# Side-chain swaps in a minibinder for a DUF86 domain-containing protein

A phenylalanine sits at the very end of a helix in our target, a DUF86 domain-containing protein, with a tyrosine just before it and a loop just after. Its ring belongs to a mostly helical site where acidic and basic side chains mingle with nonpolar ones.

Target sequence: MPKNKRDYNLYIADIEECIKSIELYTKDLTFEKFKNNKMAIDAVVRNIEIIGEAANNIPKEIKVKHSEVPWNKIIGMRNKIIHEYFGVDIKIIWKTIQRRIPELKKLINKIKSYR

The binder is a helical miniprotein of 80 residues that starts out facing the target with its first and third helices.

Starting binder: SEREDLRAFAERADERFDELAKRKGGRFSERDLRAFEREARKELPRILGPEYEREILKLLARAFQWRAEYLQRVLERQAQ

A model of the two together, with the target as the first chain:
Amino acid sequence: MPKNKRDYNLYIADIEECIKSIELYTKDLTFEKFKNNKMAIDAVVRNIEIIGEAANNIPKEIKVKHSEVPWNKIIGMRNKIIHEYFGVDIKIIWKTIQRRIPELKKLINKIKSYR
Amino acid sequence: SEREDLRAFAERADERFDELAKRKGGRFSERDLRAFEREARKELPRILGPEYEREILKLLARAFQWRAEYLQRVLERQAQ
């Protein structure tokens, strides 16, 4: 789809926006509150799906240029969600948010800073 | 195992969605999404029972709707 620098930056911005949304929706929640908040869980899952789709649309040559970003792991977060969301293990979704989202935030900010 | 079957289902569903998105150029009709959901249902492992099958299909439908909506927004930005 996108084939130039401006287009791929829009996907990066979309990923950043999704990260901010996940942070907002989980702000000040404990695991117990998150586990029992269907709207927050749905919002987090939605944003993880969008992150995966945006990352999937970033051109391969751009992903190679930014190989410090674990693109396959980012796309793979989406695949884990179906299994973990239904497997009654909401704790794994929670731990993914707590661990992977801050890591992704740092990496996305680095890409934007060095444009 | 049950975990492996669900993971394999999710991976195959992603691949089918990516193929559909490529064919449609990101332009999904409601009919396209319903047909996609129907085909994905045929491959859903039946080891979890009907209660869990219903919940898996609900999440699948919502997940693909969210991805389709995102791709539509991308197309709208590119047309401006």

All structures here are models, and every effect on binding is estimated from them, with no test at the bench. Each variant is built on and compared with the baseline, meaning the best design up to that point.

1. What does p.Asp14Tyr/p.Arg77Lys do? Binder Asp14, in helix 1, forms a salt bridge with target Arg78. Binder Arg77, in helix 3, rests against target Leu10 and pairs with the target's own Asp14. Result: predicted binding is far weaker. The binder cannot be placed reliably, so there are no new contacts to read. Tyrosine removes a negative charge and lysine shortens a positive side chain, and either could be responsible.

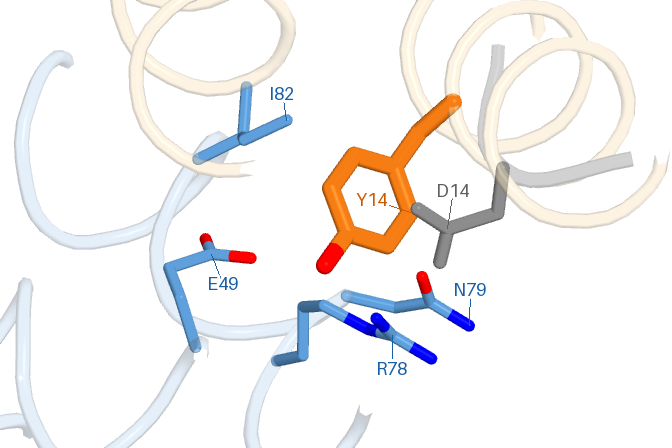
The p.Asp14Tyr swap laid onto the baseline's pose near target Glu49, Arg78, Asn79 and Ile82, with the old side chain gray, the new one orange and target residues blue. Only one of the repeated predictions is pictured each time, with dashes for its possible hydrogen bonds; the text goes by what most predictions agree on, which may be fewer bonds.

2. How does p.Glu55Gln/p.Trp66Arg fare? Both sit in binder helix 3, where Glu55 touches target Phe86 and Trp66 lies against target Val45 and Arg46. Result: the variant ranks far worse. Gln55 keeps the Phe86 contact, while Arg66 stays against Arg46 and bridges to target Glu49 but leaves Val45. Binder Ala63 also loses touch with Glu49. A new charge pair may be poor compensation for a broad aromatic surface, although the two swaps are not tested separately.

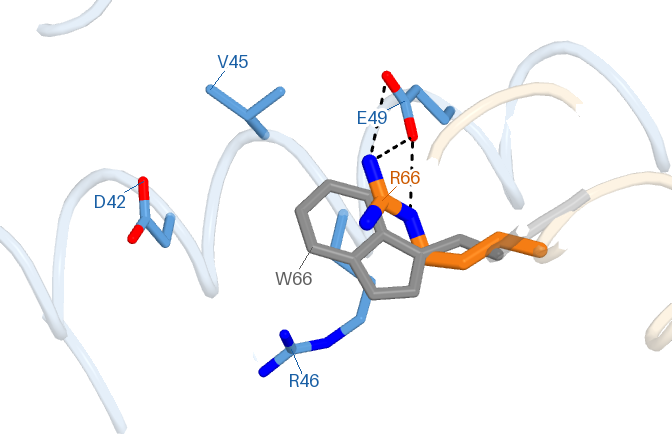
The p.Trp66Arg swap with target Asp42, Val45, Arg46 and Glu49.

3. What comes of shortening a side chain with p.Gln78Asn? Binder Gln78, near the end of helix 3, only grazes target Pro2. Result: the swap is predicted to diminish binding greatly. Asn78 brushes target Asp7 and Tyr11, and binder Glu69 gains a salt bridge to target Arg46. These contacts do not explain the drop. Asparagine generally suits helices less well than glutamine, which might contribute.

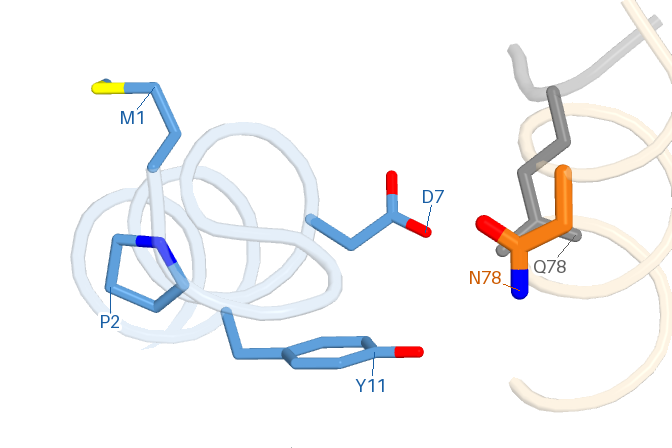
The p.Gln78Asn swap with target Met1, Pro2, Asp7 and Tyr11.

4. Where does p.Arg67Tyr/p.Glu69Asn land? In helix 3, binder Arg67 forms a salt bridge with target Glu53 while lying against the similarly charged target Arg78. Binder Glu69 has only a glancing contact with target Arg46. Result: it ranks much worse, and the model offers no dependable arrangement of the complex. Losing the charge partner for Glu53 is a plausible cause, but an asparagine within the helix could also cost something.

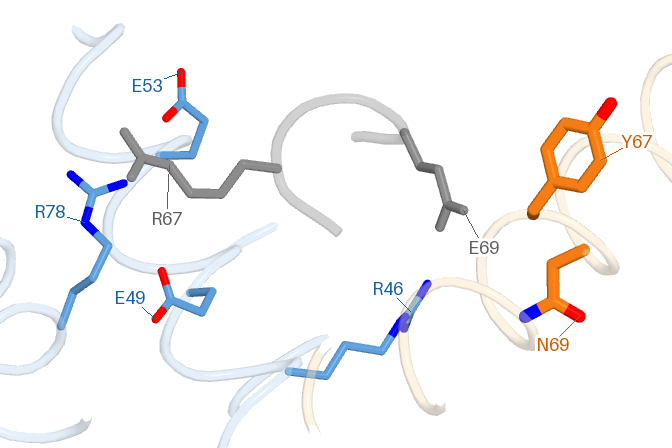
The p.Arg67Tyr/p.Glu69Asn swaps laid onto the baseline's pose, with target Arg46, Glu49, Glu53 and Arg78.

5. What happens with p.Leu6Asp? Binder Leu6, early in helix 1, leans on the ring of target His83. Result: predicted binding is much weaker, and the binder's position becomes uncertain. Aspartate is short, charged and costly to remove from water, so it probably cannot supply the nonpolar packing that leucine offers here.

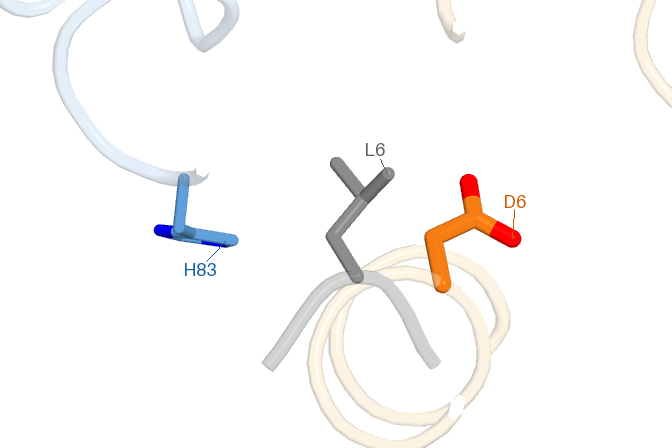
The p.Leu6Asp swap laid onto the baseline's pose beside target His83.

6. What does reversing a charge with p.Arg67Asp do? Binder Arg67 has both an attractive neighbor, target Glu53, and a repulsive one, target Arg78. Result: this single swap ranks far worse, with no trustworthy model of the bound state. The likely reading is that pairing with Glu53 matters more than relieving the repulsion. Aspartate also has little reach and would bring negative charge toward target Glu49 and Glu53.

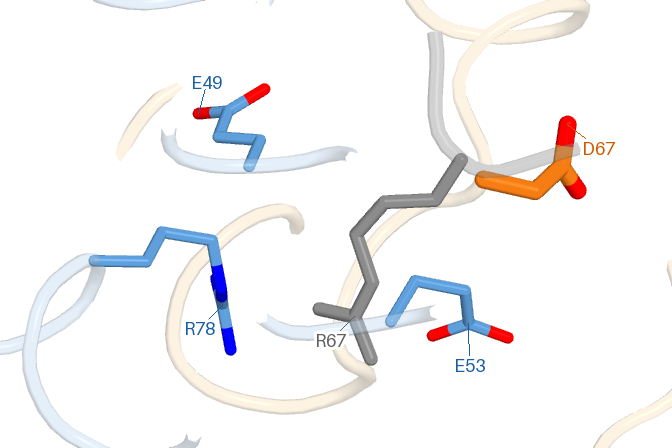
The p.Arg67Asp swap with target Glu49, Glu53 and Arg78.

7. How does the design respond to p.Ala10Tyr/p.Tyr70His? Binder Ala10, in helix 1, touches target Ile82. Binder Tyr70, in helix 3, nestles among target Tyr11, Asp14, Ile50, Glu53 and Ala54 and hydrogen bonds to that aspartate. Result: the pair is predicted to diminish binding sharply, and no clear docking emerges. Histidine may underfill the tyrosine's pocket, the larger residue at binder position 10 may crowd the interface, or both.

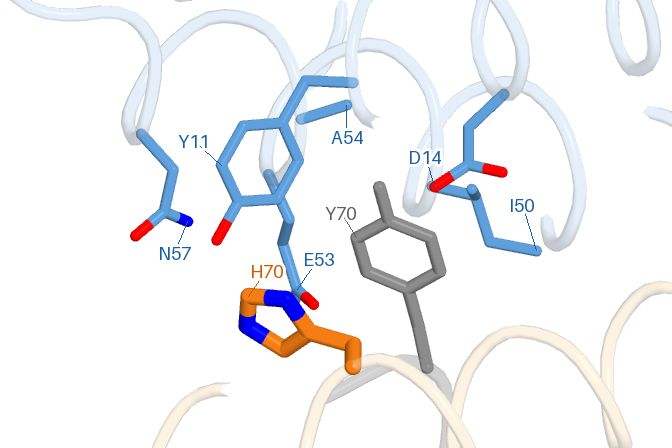
The p.Tyr70His swap among target Tyr11, Asp14, Ile50, Glu53, Ala54 and Asn57.

8. What is the effect of p.Leu71Val? Binder Leu71 sits one turn along helix 3 from Arg67 and presses against target Glu53. Result: predicted binding is weaker. Val71 still reaches Glu53, but binder Arg67 switches its salt bridge from that residue to target Glu49, and binder Arg3 loses its bridge to target Glu84. New contacts join binder Ala10 to target Asn79 and binder Leu60 to target Ile82. The shorter valine, which branches close to the backbone, may settle the helix into a less favorable position.

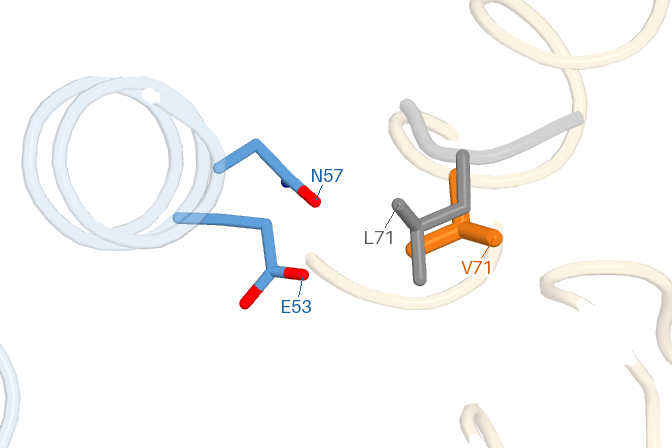
The p.Leu71Val swap with target Glu53 and Asn57.

9. What about p.Phe28Leu/p.Leu48Val? Both residues lie in binder loops, and neither has a consistent contact with the target. Result: the variant ranks better and becomes the baseline, carrying both swaps forward. The smaller nonpolar side chains make no lasting contact with the target either, so the interface gives no explanation. A change in the binder's own packing is possible, and neither swap can be credited alone.

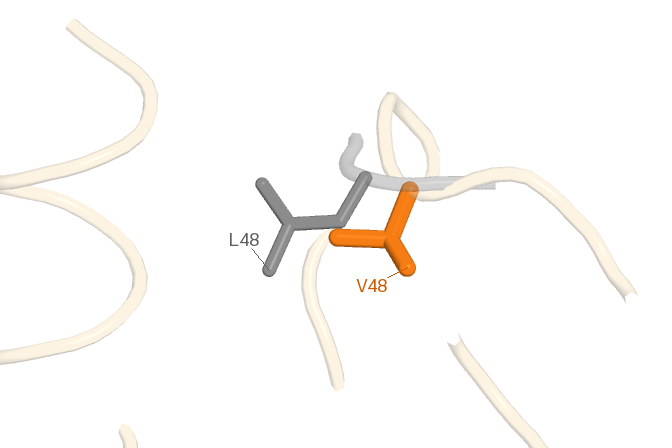
The p.Leu48Val swap, with no target residue near enough to draw.

10. How does p.Phe36Leu compare? Binder Phe36 belongs to helix 2 and does not regularly meet the target. Result: the swap is predicted to boost binding and joins the baseline. Leu36 is likewise off the interface, yet contacts seen in the starting design return: binder Glu55 with target Phe86, and binder Leu59 with target Ile82. Trimming this side chain may subtly change how helix 3 is presented.

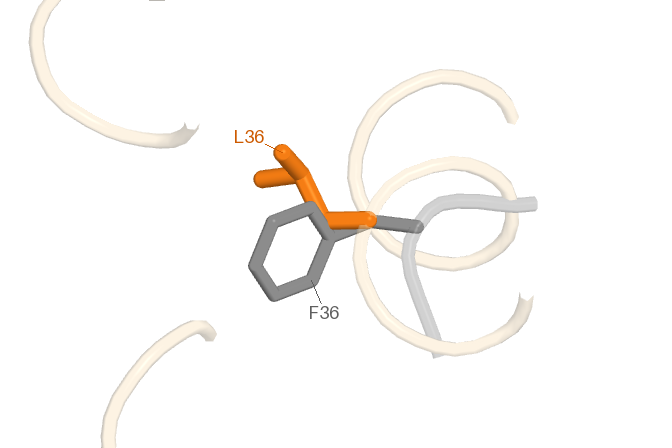
The p.Phe36Leu swap, with no target residue within drawing range.

11. What follows from p.Arg62Lys/p.Arg67Trp? In helix 3, binder Arg62 pairs with target Asp42, and binder Arg67 still pairs with target Glu53 close to target Arg78. Result: predicted binding is far weaker, and the complex is too uncertain to inspect. Lysine preserves the charge at position 62, whereas tryptophan removes it at 67. Given variants 4 and 6, the loss of Arg67 is the stronger suspect.

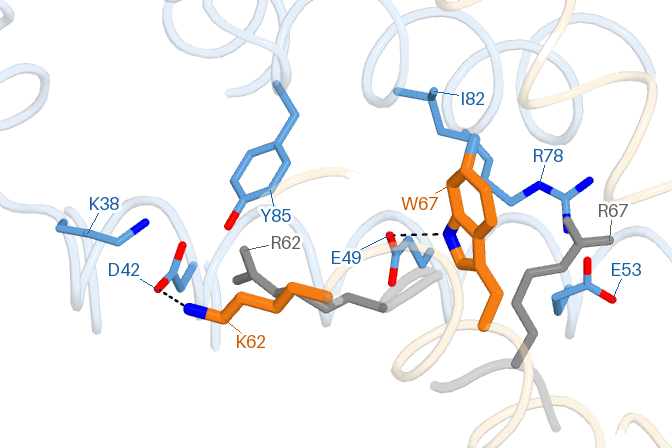
The p.Arg62Lys/p.Arg67Trp swaps with target Lys38, Asp42, Glu49, Glu53, Arg78, Ile82 and Tyr85.

12. What does p.Asp14Trp bring? The binder's Asp14 links helix 1 to target Arg78 through a salt bridge. Result: the variant ranks far worse. Trp14 spreads over target Arg78, Asn79 and Ile82 and hydrogen bonds to Asn79. Binder Asp18 takes over the bridge to Arg78, while binder Leu59 loses Ile82. Together with variant 1, this suggests that a small acid suits the spot better than a large ring, even one that finds new contacts.

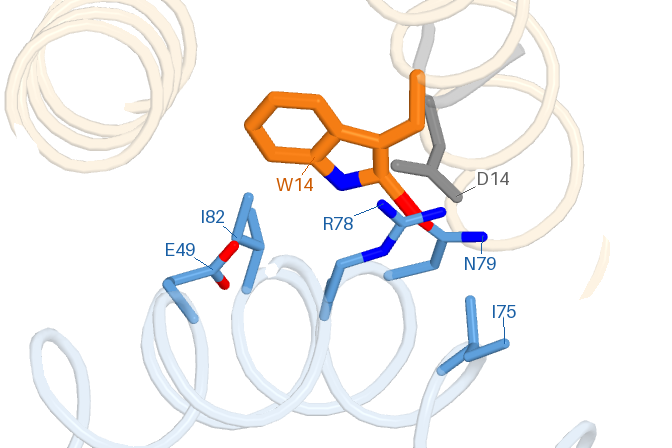
The p.Asp14Trp swap with target Glu49, Ile75, Arg78, Asn79 and Ile82.

13. Where does p.Leu59Val leave the design? In the current baseline, binder Leu59 in helix 3 rests on target Ile82. Result: predicted binding is essentially unchanged, and the baseline keeps leucine. Val59 lies against target Tyr85 and Phe86 instead, while binder Glu55 lets go of Phe86. One set of nonpolar contacts appears to substitute for another at little net cost.

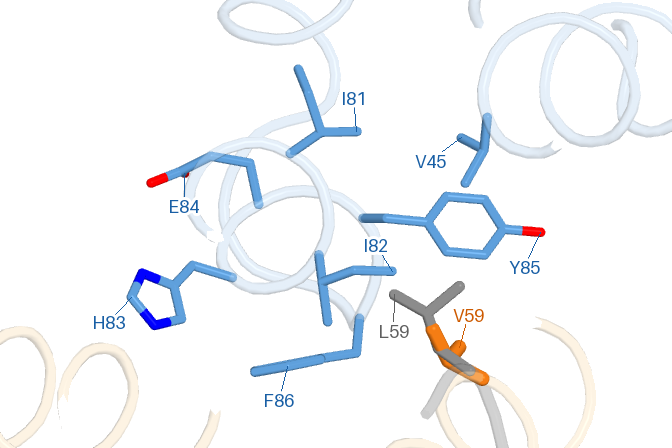
The p.Leu59Val swap with target Val45 and the stretch from Ile81 to Phe86.

14. How does p.Tyr70Glu play out? Binder Tyr70 hydrogen bonds to target Asp14 and fits against it and target Ile50, Glu53 and Ala54. Result: the swap is predicted to diminish binding severely, leaving no reliable placement. Glutamate gives up the ring and would set a negative charge between acidic target residues, probably harming both packing and electrostatics.

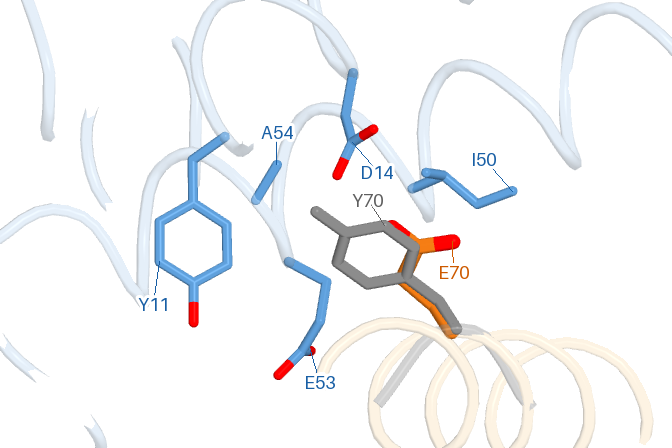
The p.Tyr70Glu swap laid onto the baseline's pose, with target Tyr11, Asp14, Ile50, Glu53 and Ala54.

15. What happens with p.Tyr52Arg? Binder Tyr52, near the start of helix 3, lies against Gly87 in a target loop. Result: predicted binding is stronger, and the swap is carried forward. Arg52 itself only skims target Phe86 and Gly87, but binder Ala10 and Leu60 now meet Phe86, and binder Arg7 replaces Leu6 against target His83. Binder Ala10 leaves target Asn79, and binder Asp18 loses a hydrogen bond to target Asn56. The benefit may come from this resettling around Phe86, since the arginine forms no salt bridge with the target.

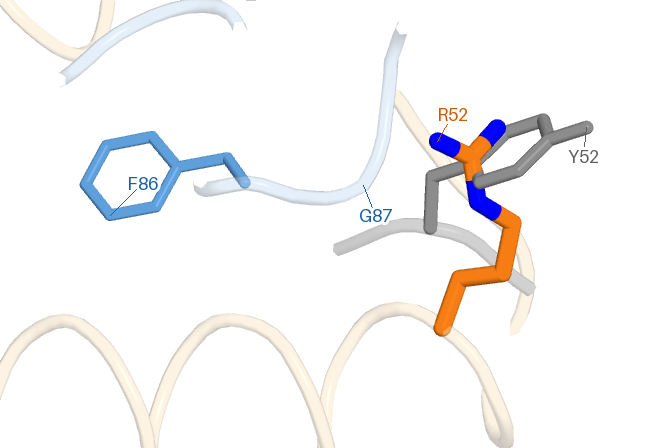
The p.Tyr52Arg swap with target Phe86 and Gly87.

16. How does p.Arg62Lys/p.Gln78Leu fare? In helix 3, binder Arg62 bridges to target Asp42 and hydrogen bonds to target Tyr85, while binder Gln78 lightly brushes target Asp7 and Tyr11. Result: the variant ranks about level with the baseline, and neither swap is kept. Lys62 retains the salt bridge without the hydrogen bond, and Leu78 settles against Asp7. Binder Arg3 loses its packing and backbone hydrogen bond with target His83. The gains and losses may simply cancel.

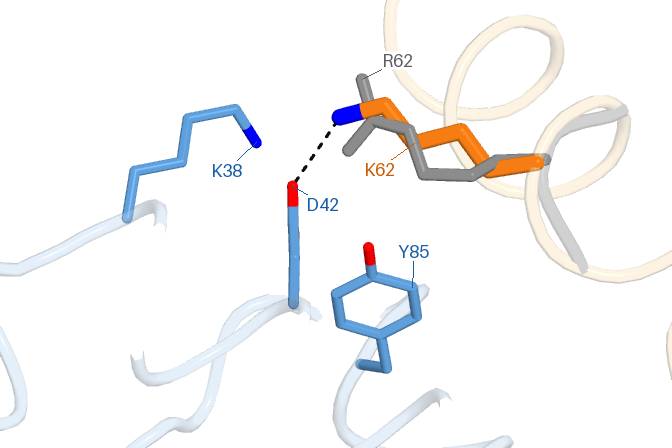
The p.Arg62Lys swap with target Lys38, Asp42 and Tyr85.

The best design overall is variant 15, which carries p.Phe28Leu/p.Phe36Leu/p.Leu48Val/p.Tyr52Arg. It ranks far better than the start, and its interface is modeled with confidence.

Final binder: SEREDLRAFAERADERFDELAKRKGGRLSERDLRALEREARKELPRIVGPEREREILKLLARAFQWRAEYLQRVLERQAQ

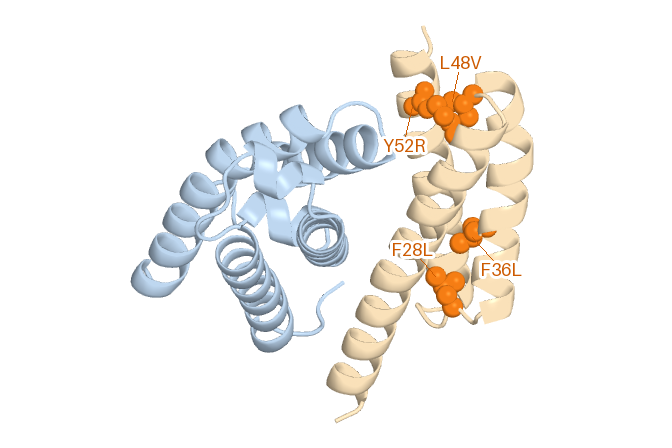
The whole final complex, with the target pale blue, the binder pale orange and the side chains that differ from the start as orange spheres.

The predictions favor a binder whose third helix combines aromatic packing with well-placed positive charges. Binder Tyr70 supplies a ring for target Ile50 and Ala54 and a hydrogen bond for target Asp14, while binder Trp66 covers target Val45, Arg46 and Tyr85. Binder Arg62, Arg67 and Arg77 pair with target Asp42, Glu53 and Asp14, respectively, with the clearest evidence for Arg67. On helix 1, the models prefer a small acid at position 14, facing target Arg78. Target Phe86 ends up in a nonpolar cradle of binder Phe9, Ala10, Ile56, Leu59 and Leu60.

In the binder, the predictions argue against acids at positions 6, 67 and 70, bulky rings at 14 and probably 67, valine at 71 and asparagine at 78. Valine at 59 is tolerated, as is lysine at 62 alongside leucine at 78. The favored design leaves the central contact residues in place and changes those outside them, with smaller nonpolar side chains in the loops and helix 2, and arginine at position 52 on the rim.